A minibinder against a PadR-family regulator

The starting design is an 86-residue minibinder that rests two helices and an N-terminal loop against its target, a PadR-family DNA-binding transcriptional regulator from Desulfosporosinus.

Target: MSRSKQSRHTNAFILLLLEKSSSAYGAQILSSLQEELPFCLTDSPSVYRALQDMEEKQWVESSWKTSETGSPRKWYSITPSGQAALKNYALDISQRKENLEYFLNNYTQIINDKSERGIQDDKI

Starting design: SAYRIGEFTPAQRAVLRVVERNQDVMTGALFQVAREAETVEESKALLKRLTDENGVHFTDDEIAFLVAIIGAEFKDMVEVERARNQ

Predicted structure:
Amino acid sequence: MSRSKQSRHTNAFILLLLEKSSSAYGAQILSSLQEELPFCLTDSPSVYRALQDMEEKQWVESSWKTSETGSPRKWYSITPSGQAALKNYALDISQRKENLEYFLNNYTQIINDKSERGIQDDKI
Amino acid sequence: SAYRIGEFTPAQRAVLRVVERNQDVMTGALFQVAREAETVEESKALLKRLTDENGVHFTDDEIAFLVAIIGAEFKDMVEVERARNQ
């Protein structure tokens, strides 16, 4: 599994979350990913690095915001170029999903065929 | 709204620009502080050491700002990770 594939999917899910919300900060994003993805493999440094990389690409923008009772947080919002990147990620993910479904269907057929041959051999 | 626009002084904004120019060092140091330090004074000492060792130099007041304000964000993220693992 390459680091670039994991980073690319992390970017896509962050952009999706920011499109759904007007803005969010890092701990909110990490919490949402961990709660909403059934097999979330990201961590704090990876989320923070993805946000920094996407800000450098101008896919997100940020500002520091405070409340009267809380410490400031760096809030991120998706930009128009981030929305374009999100569309490209959606296409890429759709194509990858088709390949993964092909793999799983063929693996299941192989396992079912082996079980049927195993049963036949045992009866002899 | 649950939040307000932050107002940093010019000196604080200058610190944030140094953080942005040194993202790899600062991200590593701030997460290490968030994971390993238990008190504010431990956080200040550890952050000062880690940044100095990597050639990024802050005054004591700047370290205090980073720990108190910026460090809270990293503490939040570490707590999210720890809650998942429990």

Binder helix 2 meets the target helix spanning S44 to Q52. Helix 4 reaches from target W64 and R73 across to Q34, and the loop lies beside the target strand carrying W64 and K65. Every structure and binding outcome here comes from computation, not experiment.

Problem 1. Binder L16, in helix 1, rests against target W64. Is L16->E predicted to bind at least as well as the start?

Solution. Yes, it roughly matches it, but ties are not carried forward. A hydrogen bond to target W64 and a salt bridge to K74 may merely offset the lost hydrophobic contact.

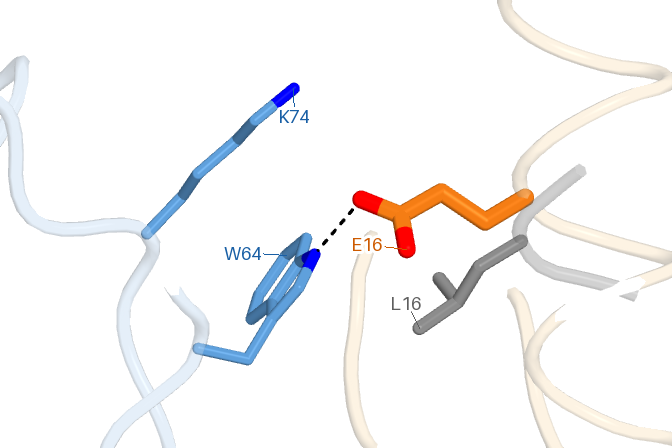
L16->E beside target W64 and K74, with the old side chain gray, the new orange and target residues blue. Here and below, any dashes link polar atoms that lie close in one sampled model; the text goes by what most predictions agree on, which may be fewer bonds.

Problem 2. Binder D76, in helix 4, forms a salt bridge with target R73. Would D76->W make predicted binding better or worse?

Solution. Worse. The variant cannot be placed reliably, but losing the charge pair is a plausible cause.

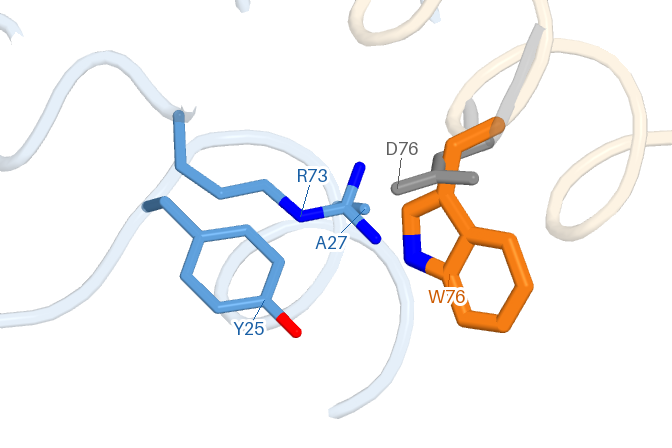
D76->W with target Y25, A27 and R73.

Problem 3. Binder E81, in helix 4, hydrogen-bonds to target S44 near the like-charged D43. With E81->N, plus D76->L at the salt bridge, is modelled binding tighter or looser?

Solution. Far looser. With no dependable pose and two mutations, we cannot divide the blame.

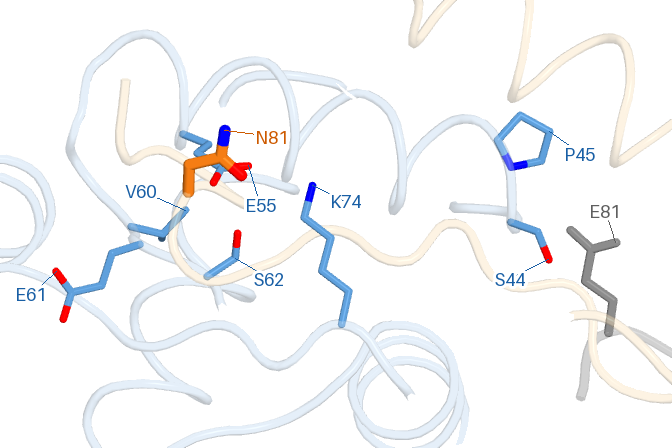
E81->N, overlaid on the earlier pose, with target residues including S44 and P45.

Problem 4. Binder G6, in the loop, grazes target T66. Where does the prediction put G6->I: stronger, weaker or unchanged?

Solution. Stronger, and we keep it. I6 makes a backbone hydrogen bond with target W64 and nestles against W64, K65, T66 and P72. Binder Y3 gains target S67, while binder L16 leaves W64. A branched side chain probably fills space and steadies the loop in a strand-like shape.

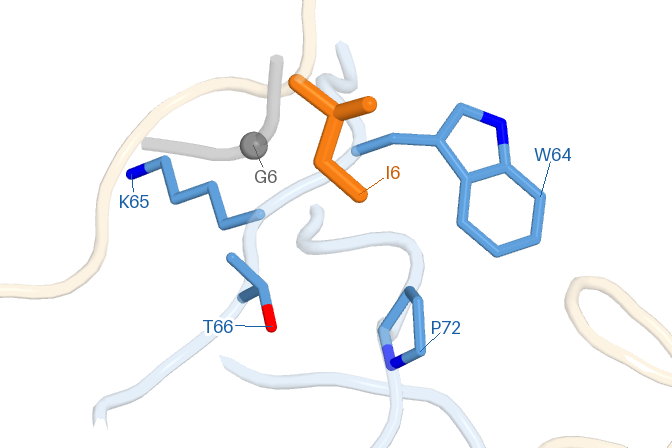
G6->I with target W64, K65, T66 and P72.

Problem 5. Binder Y3, in the loop, lies against target K65, T66, S67 and W75. What does Y3->E do to the modelled interaction?

Solution. Nothing notable. Glutamate only brushes those residues, suggesting the ring contributes little.

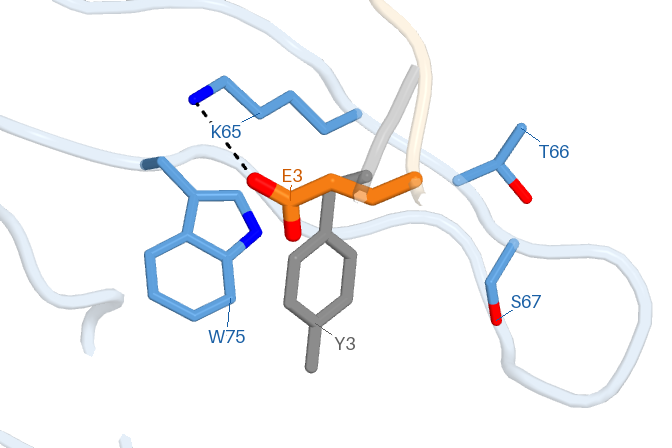
Y3->E with target K65, T66, S67 and W75.

Problem 6. Binder Q23 in helix 2 touches target Q52, and binder A72 in helix 4 skims target S71 and R73. Is Q23->R with A72->S predicted to equal the best design so far?

Solution. Yes, about level. R23 forms a salt bridge with target E56 and hydrogen-bonds to the Q52 backbone, while S72 bonds to the target P72 backbone. Competition from water may cancel these gains.

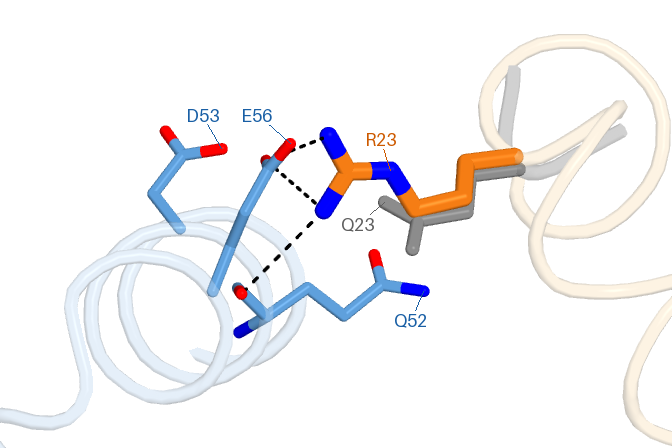
Q23->R with target Q52, D53 and E56.

Problem 7. Binder E81 bonds to the target S44 backbone, close to D43. Would E81->T make predicted binding better or worse?

Solution. Neither. Threonine hydrogen-bonds to target S44, and removing the like charge apparently is not enough.

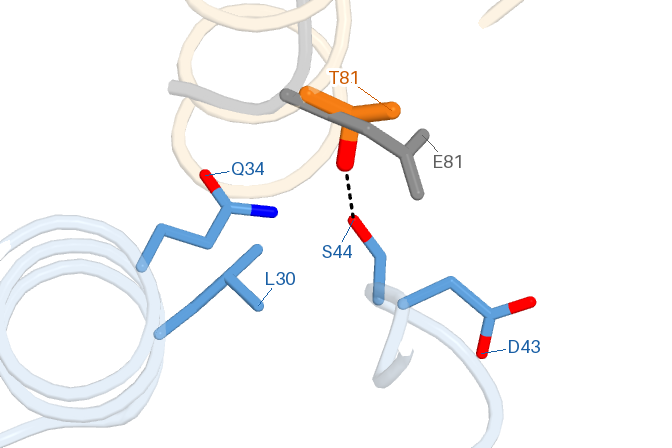
E81->T with target L30, Q34, D43 and S44.

Problem 8. Binder I5, in the loop, leans on target K65. Is I5->P expected to bind more tightly or more loosely?

Solution. About as well. Proline scarcely reaches target W64 and K65, so this side chain seems dispensable. Elsewhere, binder T27 gains a hydrogen bond to target Q52, and binder I69 loses target W64.

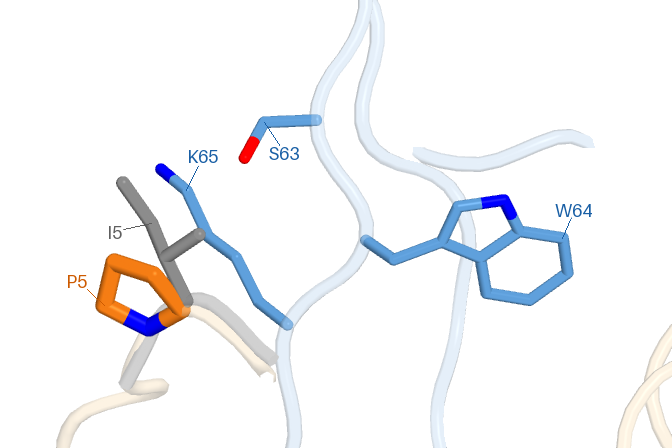
I5->P with target S63, W64 and K65.

Problem 9. Binder Y3 and I5 both contact target K65. Together, do Y3->E and I5->P leave predicted binding stronger, weaker or unchanged?

Solution. Unchanged. E3 lies against target K65 and W75 and P5 makes little contact, again suggesting tolerant positions.

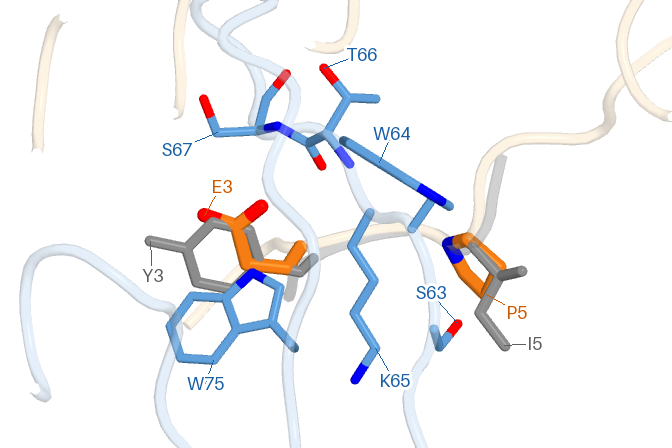
Y3->E and I5->P with target S63 through S67 and W75.

Problem 10. Binder A2, in the loop, hardly meets target T66. What does A2->L do to the modelled interaction?

Solution. It holds steady. Leucine only skims target T66, S67 and E68, probably burying little surface.

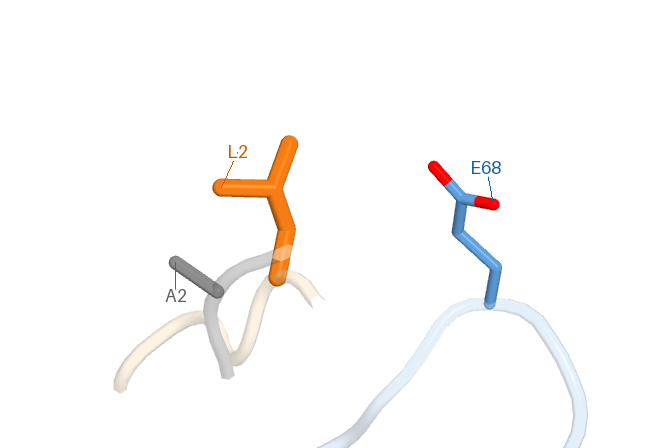
A2->L with target E68.

Problem 11. Binder E81 still bonds to the target S44 backbone beside D43. Is E81->D predicted to do at least as well as the best design so far?

Solution. Yes, it surpasses it, and we keep it. D81 hydrogen-bonds to target Q34 and to both side chain and backbone of S44, although binder M77 loses its bond to S44. The charge is the same, so the likely advantage is a shorter reach that seats the carboxylate at the start of the target helix.

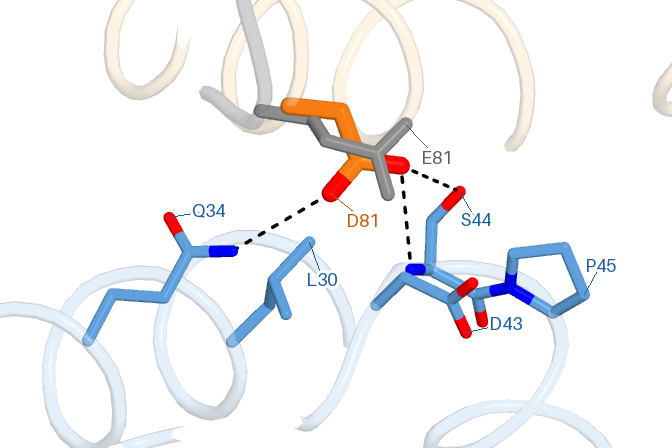
E81->D with target Q34, D43, S44 and neighbours.

Problem 12. Binder I70, in helix 4, sits against target W64. Would I70->Y make predicted binding better or worse?

Solution. Better, and it carries forward. Tyrosine has the same partner, so the contacts alone do not explain the gain. Perhaps an aromatic ring fits tryptophan better.

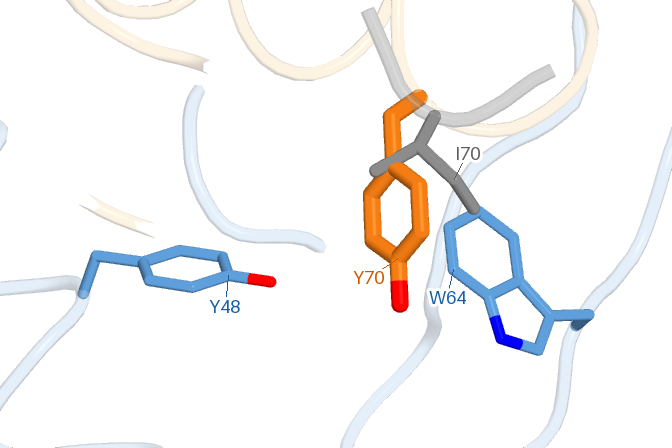
I70->Y with target Y48 and W64.

Problem 13. Binder F31, in helix 2, covers target S44, P45 and Y48, while binder Y70 meets target W64. With F31->L and Y70->D, is modelled binding tighter or looser?

Solution. Looser. L31 loses target Y48, D70 hardly reaches target W64, and binder D81 loses some contact with target S44, though binder E73 gains bonds to target G26 and A27. Losing either ring could be responsible.

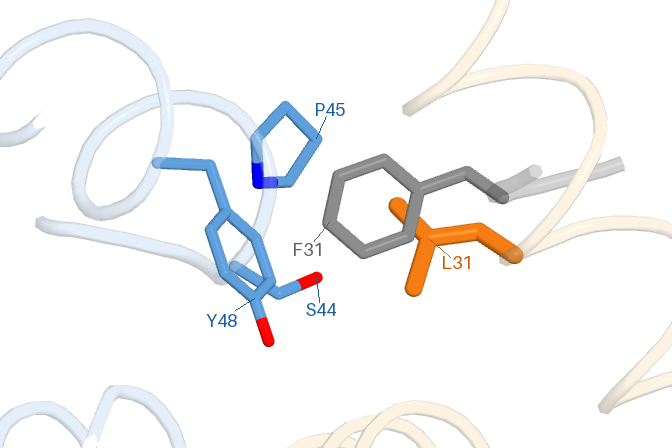
F31->L with target S44, P45 and Y48.

Problem 14. Binder Y70 rests on target W64. Is Y70->F predicted to be stronger, weaker or unchanged?

Solution. Unchanged. Phenylalanine keeps that contact, suggesting the ring matters more than the hydroxyl.

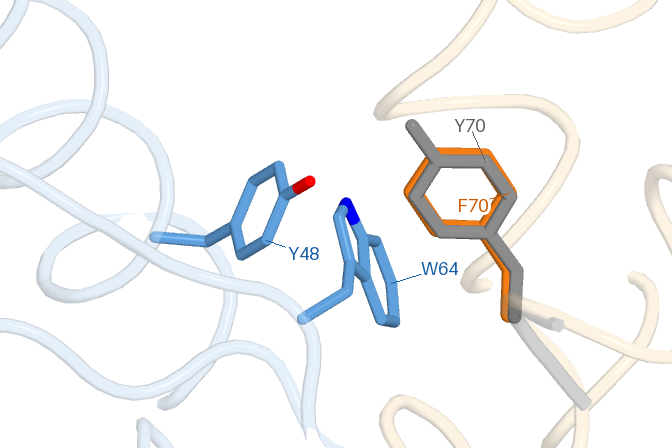
Y70->F with target Y48 and W64.

Problem 15. Binder R4, in the loop, pairs backbone to backbone with target T66. What does R4->A do to the modelled interaction?

Solution. Very little. Alanine preserves the pairing and adds a backbone bond to target T66, so the arginine side chain appears unnecessary.

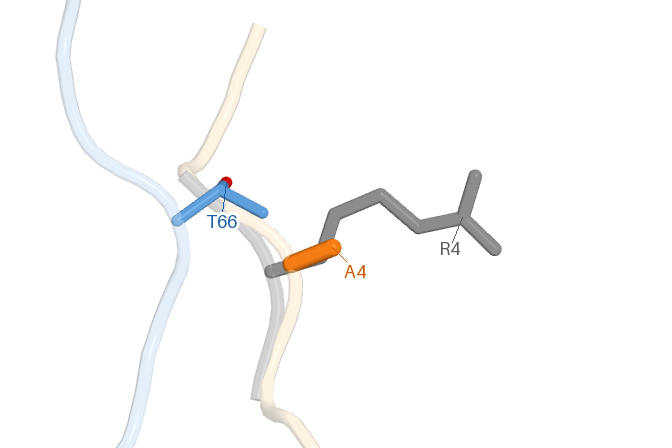
R4->A with target T66.

Problem 16. Binder A2 grazes target T66 through E68, and binder Y3 contacts target K65 through S67 and W75. Is A2->K with Y3->T predicted to keep up with the best design so far?

Solution. Yes, it roughly matches it. Both new residues make only glancing contact, consistent with a permissive chain end.

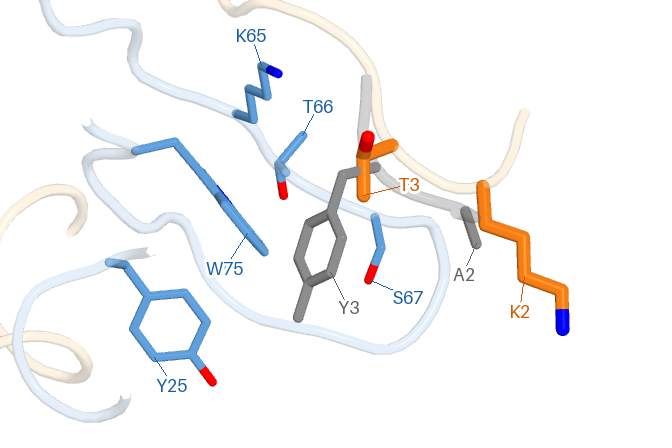
A2->K and Y3->T with target Y25, K65, T66, S67 and W75.

Problem 17. In helix 4, binder A72 brushes target S71 and R73, and binder E73 brushes target Y48 and P72 through K74. Would A72->I with E73->D make predicted binding better or worse?

Solution. Better, and both stay. I72 settles against target S71, while D73 contacts target R73 and hydrogen-bonds to the K74 backbone. Added packing, a better-placed carboxylate or both may account for it.

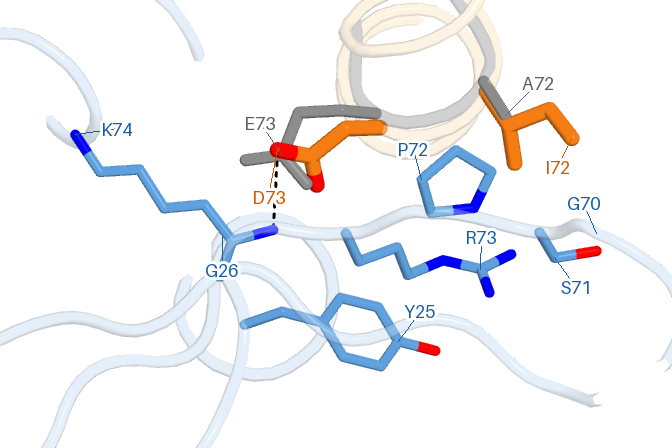
A72->I and E73->D with target residues including S71, R73 and K74.

The best design overall combines G6->I, I70->Y, A72->I, E73->D and E81->D. Its interface is modelled with confidence, and it is predicted to bind far better than the start.

Final design: SAYRIIEFTPAQRAVLRVVERNQDVMTGALFQVAREAETVEESKALLKRLTDENGVHFTDDEIAFLVAIYGIDFKDMVEVDRARNQ

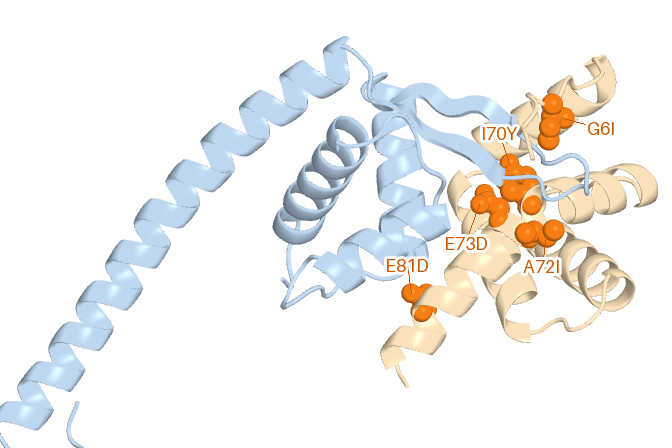
The final complex, target pale blue and binder pale orange, with side chains that differ from the start as orange spheres.

What does this target want? Around target W64, the predictions favor a branched hydrophobic residue at binder position 6 and an aromatic ring at 70, with the loop backbone paired to target W64 and T66. Along binder helix 4 they favor aspartate at 81 facing target S44, aspartate at 76 facing target R73, and I72 with D73, tested only as a pair. Binder T27, F31, F74 and M77 surround target Y48, though none was tested alone.

The predictions argue against replacing binder D76 with a hydrophobic residue, or giving up the rings at 31 and 70 together. They show little reward for changing side chains at positions 2 through 5, or for adding salt bridges from 16 and 23.